User: A lone tryptophan sits on a strand of my target, the HTH OST-type domain of bovine Meiosis regulator and mRNA stability factor 1. What makes a better nanobody against it?

Target: SLYLFAKNVRSLLHTYHYQQLFLHEFSMAYSKYVGETLQPKTYGFSSVEELLGAIPQVVWIKGHGHKRIVVLKND

Starting nanobody: QVQLQESGGGLVQAGGSLRLSCTTSGFVSSIFTLSWFRQAPGEEREFVGAIFWSTGRTYYADSVKGRFTISRDNAKNTFYLQMNSLKTEDTAVYYCAAYLKSSGYYDGLMYWGQGTQVTVSS

In silico complex, binder last:
């Protein structure tokens, strides 16, 4: 479920020193962390970017192009 | 910048319905997602649901699935939250919030409205 996805994303980002990672690295990092390939289609989305846009209470996307990052939301 | 104004909150009896509106202005073509959140006293702000601007695709928290519907009227730059079968636990201040993407650029900010109170009485 998307609830579990959001929980896993929060946990993943807490393992990073600055609680962020490049968007283009996100799928691999999440898949390795969870132990299953991340498939946005399973949640009904066509891309990782759209899937992350569905959990704005947890993360934001910042930047442009190849330099886009996924950042854990500050309280 | 984008500006958000919620309206339509009020007092409603359990089992009733209420429709909230979120009127958007400013750089509305930059909206990537429009979300609804709610916050009851003493609780954390809770995700309710979202709509993607480009596709119109919606997504909902499990606690409101089947009861709440998000829609938009592009001609009026307005998004709606239709709340049916309301319960006392739905009592909260409801916020709309926008997340922007312009020409592939994300500024990393969420833009919030002021909130509208919904009170569901038994």
């Amino acid at each position: 479920s998307l609830y579990l996805f959001a929980k896993n994303v929060r946990s993943l980002l807490h393992t990073y020193h600055y609680q962020q990672l490049f968007l283009h690295e996100f799928s691999m990092a999440y898949s390795k962390y969870v132990g299953e390939t991340l498939q946005p289609k399973t949640y009904g989305f066509s891309s990782v970017e759209e899937l992350l846009g569905a959990i704005p209470q947890v993360v934001w996307i910042k930047g442009h192009g190849h330099k886009r990052i996924v950042v854990l939301k500050n309280d | 910048q984008v500006q958000l104004q919620e309206s339509g909150g009020g007092l409603v009896q359990a089992g009733g319905s209420l429709r909230l509106s979120c009127t958007t202005s400013g750089f509305v073509s930059s909206i990537f997602t429009l979300s609804w959140f709610r916050q009851a006293p003493g609780e954390e702000r809770e995700f309710v649901g979202a709509i993607f601007w480009s596709t119109g695709r919606t997504y909902y928290a499990d606690s409101v699935k089947g009861r709440f519907t998000i829609s938009r009227d592009n001609a009026k730059n307005t998004f709606y939250l239709q709340m049916n079968s309301l319960k006392t636990e739905d009592t909260a201040v409801y916020y709309c919030a926008a997340y922007l993407k312009s020409s592939g650029y994300y500024d990393g900010l969420m833009y919030w409205g002021q909130g509208t109170q919904v009170t569901v009485s038994s």

Model: Every structure and outcome here is computed, and none is measured in an experiment. Numbering runs sequentially along each chain, without an antibody scheme. The starting nanobody has no reliable placement on the target. Each step is compared with the baseline, the best design so far.

User: What does F52L+G104D+Y106F do?

Model: The modelled interface improves, making this the baseline. In CDR2, L52 rests against target F45 and E50. In CDR3, D104 forms a backbone hydrogen bond with target G65 and a salt bridge with R68. Binder F106 lies against target E49, I61, K62 and R68, pairing its backbone with G63. The substitutions arrive together, so none earns sole credit.

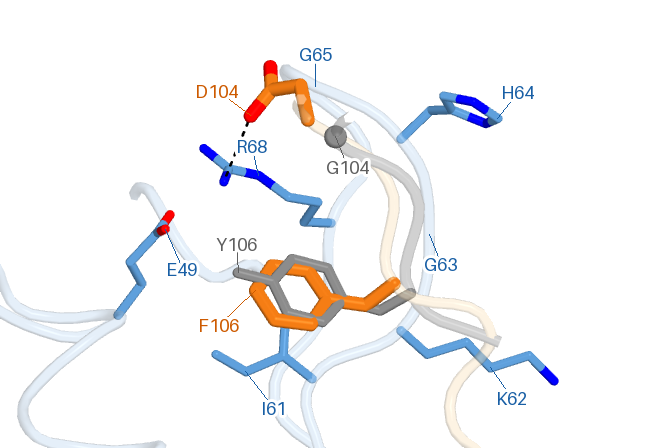
Y106F and G104D near target E49, I61 to G65 and R68, with old side chains gray, new ones orange and target residues blue. The close-ups each come from a single predicted structure, whose polar contacts are dashed; the text counts only contacts that most of the models share.

User: And L52F+F106Y+M110Q?

Model: Computed binding goes down sharply, with no dependable pose. This step reverses two earlier substitutions and replaces CDR3's M110, which only grazes target P56. Their effects cannot be separated, and the baseline stays.

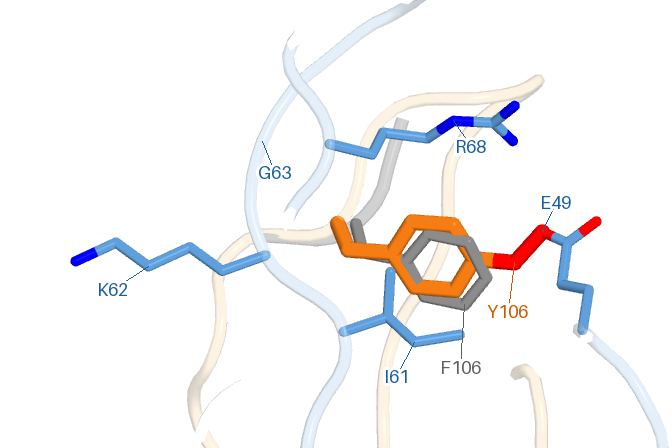
F106Y with target E49, I61, K62, G63 and R68.

User: What about F106I alone?

Model: It is a far poorer predicted binder, lacking a clear placement. Isoleucine is still hydrophobic, so the patch around target I61, K62 and R68 probably needs the broad, flat face of a ring.

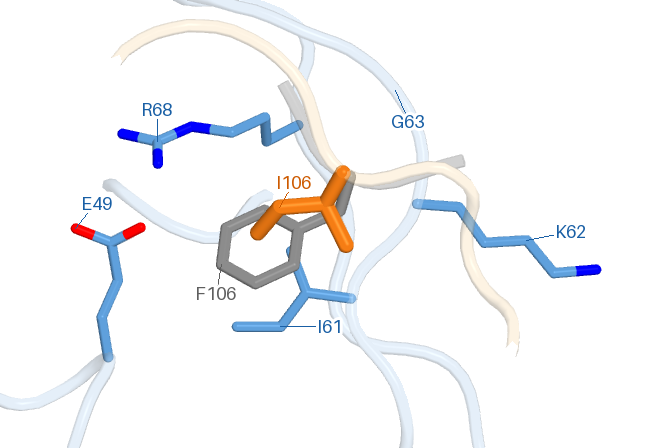
F106I beside target E49, I61, K62, G63 and R68.

User: How does G108F fare?

Model: It underperforms badly in silico. G108 in CDR3 just brushes target W60, I61 and K62, and with phenylalanine no convincing pose emerges. There may be too little room, or the loop may need a bend that glycine allows.

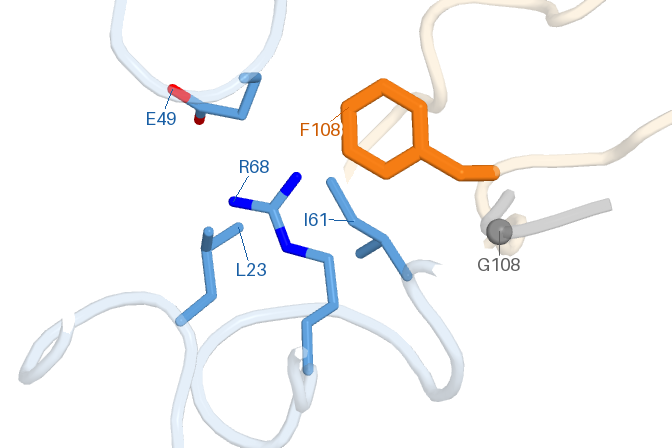
G108F, with the old binder overlaid on the new pose, near target L23, E49, I61 and R68.

User: What happens with Y99R+D104T+F106S?

Model: The modelled interface deteriorates severely, leaving the placement uncertain. In the baseline, CDR3's Y99 leans on target W60 and I61 and hydrogen-bonds to the I61 backbone. This step removes that ring, the ring at binder 106 and the charge facing target R68. Any of these losses could matter.

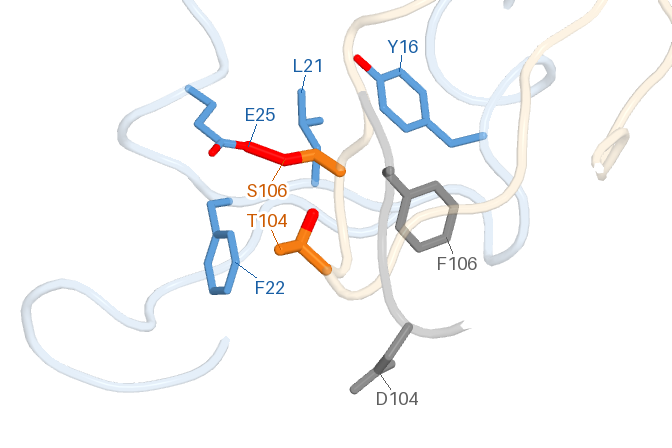
F106S and D104T, with the old binder overlaid on the new pose, near target Y16, L21, F22 and E25.

User: And D104S by itself?

Model: Computed binding goes down. Serine keeps the backbone hydrogen bond with target G65 but cannot form the salt bridge with R68. Elsewhere, binder R57 gains contact with target F45, and the backbones of binder Y60 and A61 bond to target Y3. These gains do not compensate, suggesting that the negative charge helps, and D104 stays.

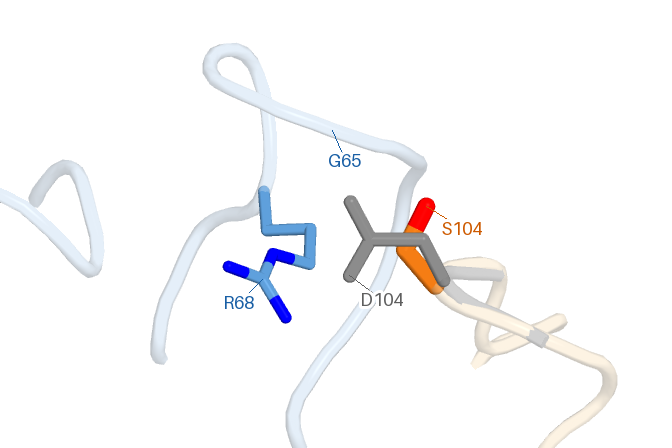
D104S with target G65 and R68.

User: What does F106D give?

Model: A much poorer predicted binder, with no settled pose. Aspartate might seem suited to target K62 and R68, but it gives up the ring's packing surface and may be repelled by target E49.

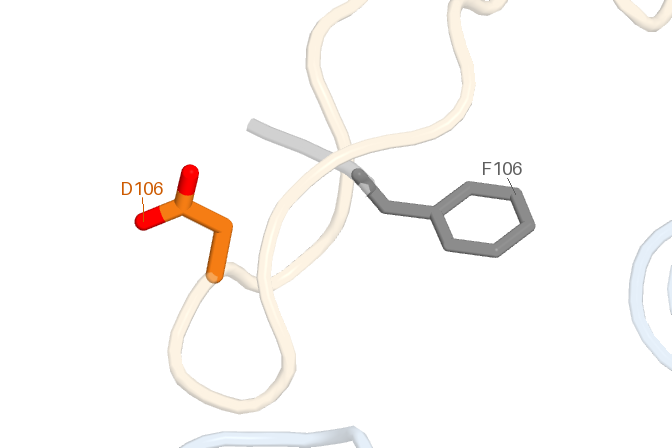
F106D, with the old binder overlaid on the new pose and no target residue close enough to draw.

User: How about R57F+K101R+L109Q?

Model: This step underperforms heavily in silico and cannot be placed reliably. In the baseline, CDR2's R57 touches target G44, CDR3's K101 packs and forms a salt bridge with target E49, and binder L109 makes no consistent contact. Arginine preserves the charge at 101, but which substitution does the harm is unresolved.

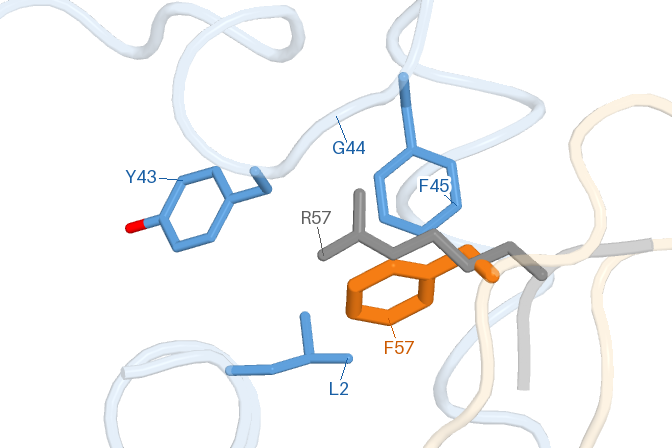
R57F with target L2, Y43, G44 and F45.

User: What if the only substitution is K101N?

Model: Computed binding drops steeply, and the pose becomes uncertain. Asparagine is short and neutral, so it probably lacks both the reach and the charge that lysine offers target E49.

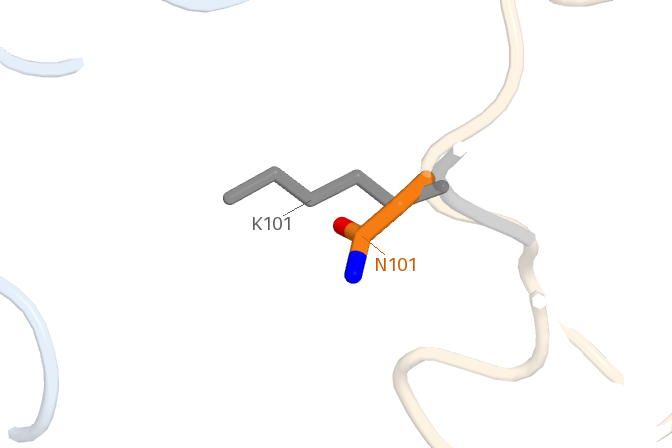
K101N, with the old binder overlaid on the new pose and no target residue near enough to draw.

User: What comes of M110Y?

Model: The modelled interface deteriorates greatly, with no trustworthy placement. Methionine's faint contact with target P56 does not explain so large an effect. A rigid ring might disturb the base of CDR3.

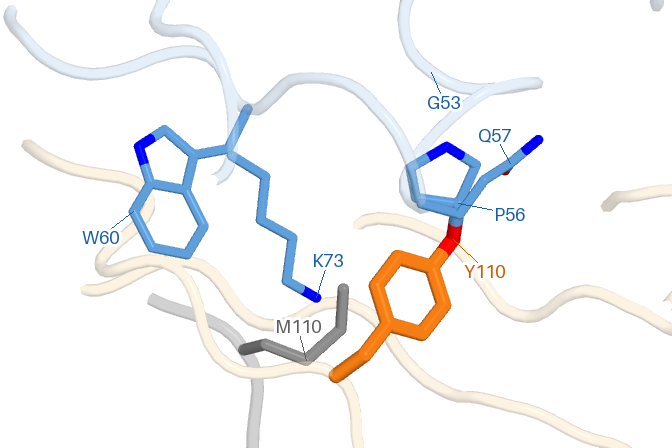
M110Y with target G53, P56, Q57, W60 and K73.

User: And L52N?

Model: It is a far poorer predicted binder. Leucine's packing against target F45 and E50 gives way to an undefined pose. Asparagine is similar in size but polar, which suggests that the F45 ring favors a nonpolar neighbour.

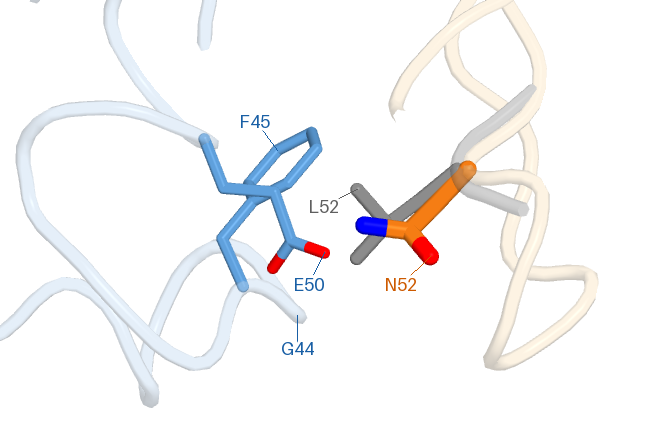
L52N, with the old binder overlaid on the new pose, near target G44, F45 and E50.

User: What is the effect of Y99N?

Model: Computed binding falls a long way, without a credible pose. Asparagine can form hydrogen bonds, but is probably too small to cover target W60 and I61 as tyrosine does. The baseline remains the design from the first step.

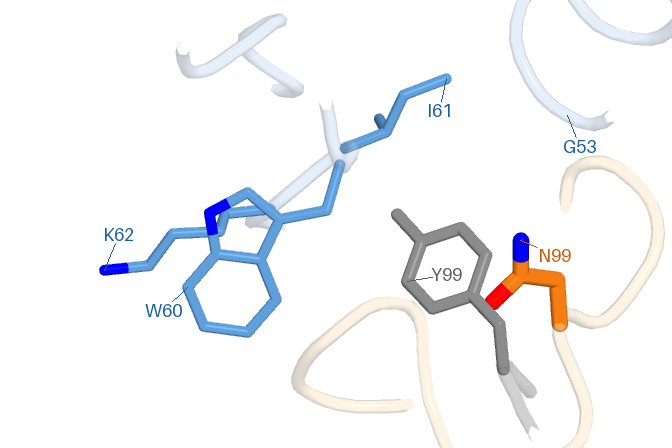
Y99N with target G53, W60, I61 and K62.

User: How does Y59V do?

Model: It outperforms the baseline in silico and is carried forward. Tyrosine at this CDR2 position touches target L2, F45 and A54, whereas valine touches only L2 and A54. Binder R57 now reaches target F45, and binder L52 reaches target A54. In CDR1, T33 trades a hydrogen bond to the backbone of target G53 for packing against it. The smaller side chain may let its neighbours settle closer.

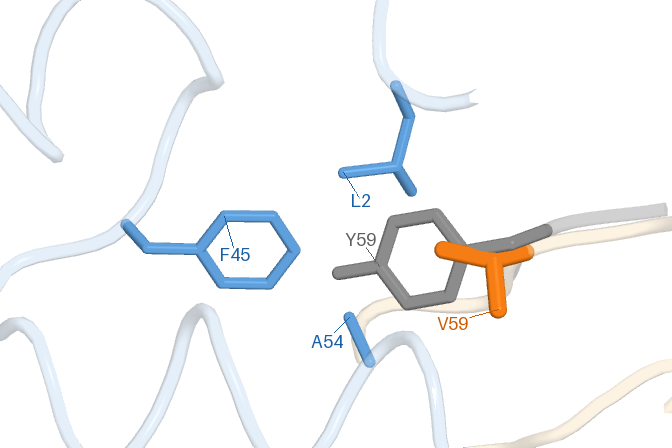
Y59V with target L2, F45 and A54.

User: What about F106Y on this baseline?

Model: The modelled interface improves, and Y106 joins the baseline. Tyrosine keeps all of phenylalanine's contacts and adds a hydrogen bond to target E49, presumably through its hydroxyl, although binder K101 stops packing against E49. The new bond plausibly explains the gain. Tyrosine is also present in the start and in L52F+F106Y+M110Q, so their uncertain poses likely reflect the residues accompanying it.

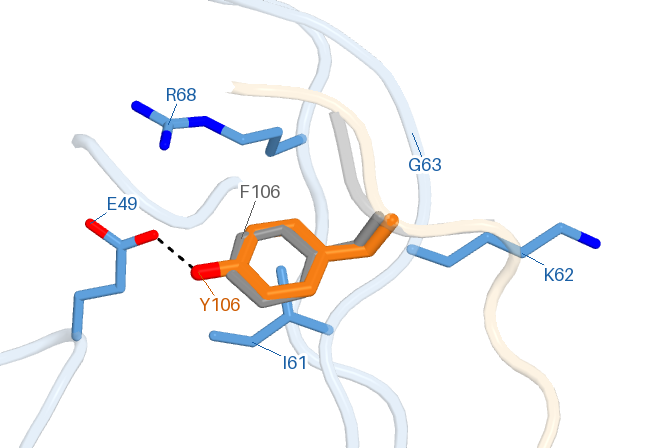
F106Y among target E49, I61, K62, G63 and R68.

User: And V59L?

Model: Computed binding goes down markedly, so V59 stays. Leucine keeps target L2 and A54 and also touches F45, as tyrosine does there. Binder T33 reverts from packing to hydrogen bonding with target G53, binder D104 gains a hydrogen bond to target H64, and framework F37 loses contact with target Q57. Extra bulk at 59 may tilt the nanobody into a poorer overall fit.

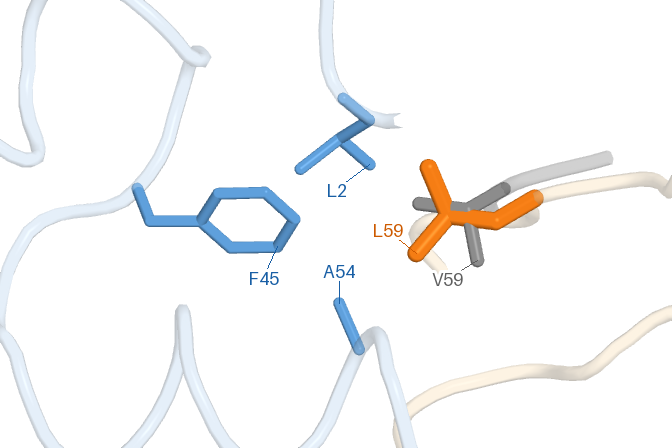
V59L with target L2, F45 and A54.

User: What does Y106I do?

Model: It underperforms by a wide margin in silico and is not kept. Without the ring against target I61, K62 and R68 or the bond to E49, no clear pose remains. As with F106I, hydrophobicity alone seems insufficient.

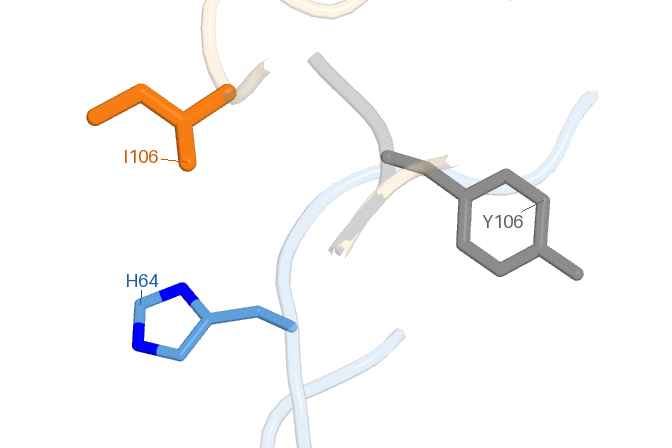
Y106I, with the old binder overlaid on the new pose, near target H64.

User: Which design is best overall?

Model: The one carrying F52L+Y59V+G104D, with position 106 back at its original tyrosine. It is a far better predicted binder than the start, though confidence in its modelled interface is moderate.

Final nanobody: QVQLQESGGGLVQAGGSLRLSCTTSGFVSSIFTLSWFRQAPGEEREFVGAILWSTGRTVYADSVKGRFTISRDNAKNTFYLQMNSLKTEDTAVYYCAAYLKSSDYYDGLMYWGQGTQVTVSS

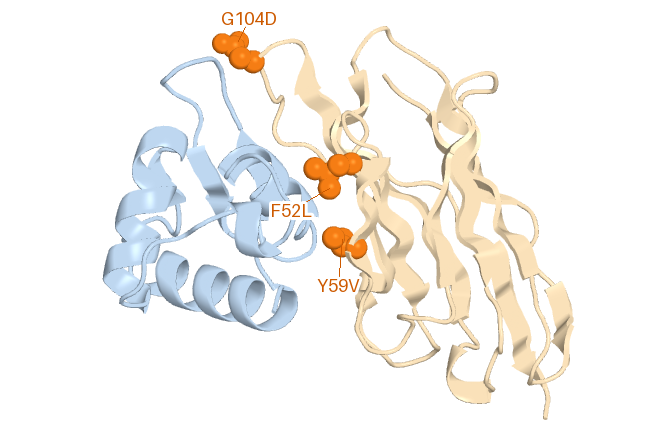
The whole final complex, target pale blue and binder pale orange, with the side chains that differ from the start as orange spheres.

User: So what does this target want from a binder?

Model: The predictions favor a CDR3 that follows the target's strand and loop from W60 to G65. They want an aromatic ring at binder 106, preferably tyrosine, which joins binder K101 in engaging target E49. Binder Y99 covers target W60, and binder Y105 rests on target G63 and H64. Aspartate is preferred to serine at binder 104, although the final model shows only its backbone bond to target G65, without the salt bridge.

Against target L2, F45, E50 and A54, the predictions favor modest nonpolar side chains, leucine at binder 52 and valine at 59. Around them, binder S54 and R57 hydrogen-bond to target E50 and G44 respectively, binder F32 and T33 cover target G53, and framework F37 and F47 meet target Q57. No single substitution tests those supporting positions.

The predictions argue against losing the rings at binder 99 and 106, placing asparagine at 52 or 101, enlarging valine 59, or adding rings at 108 and 110, even though those two positions hardly meet the target.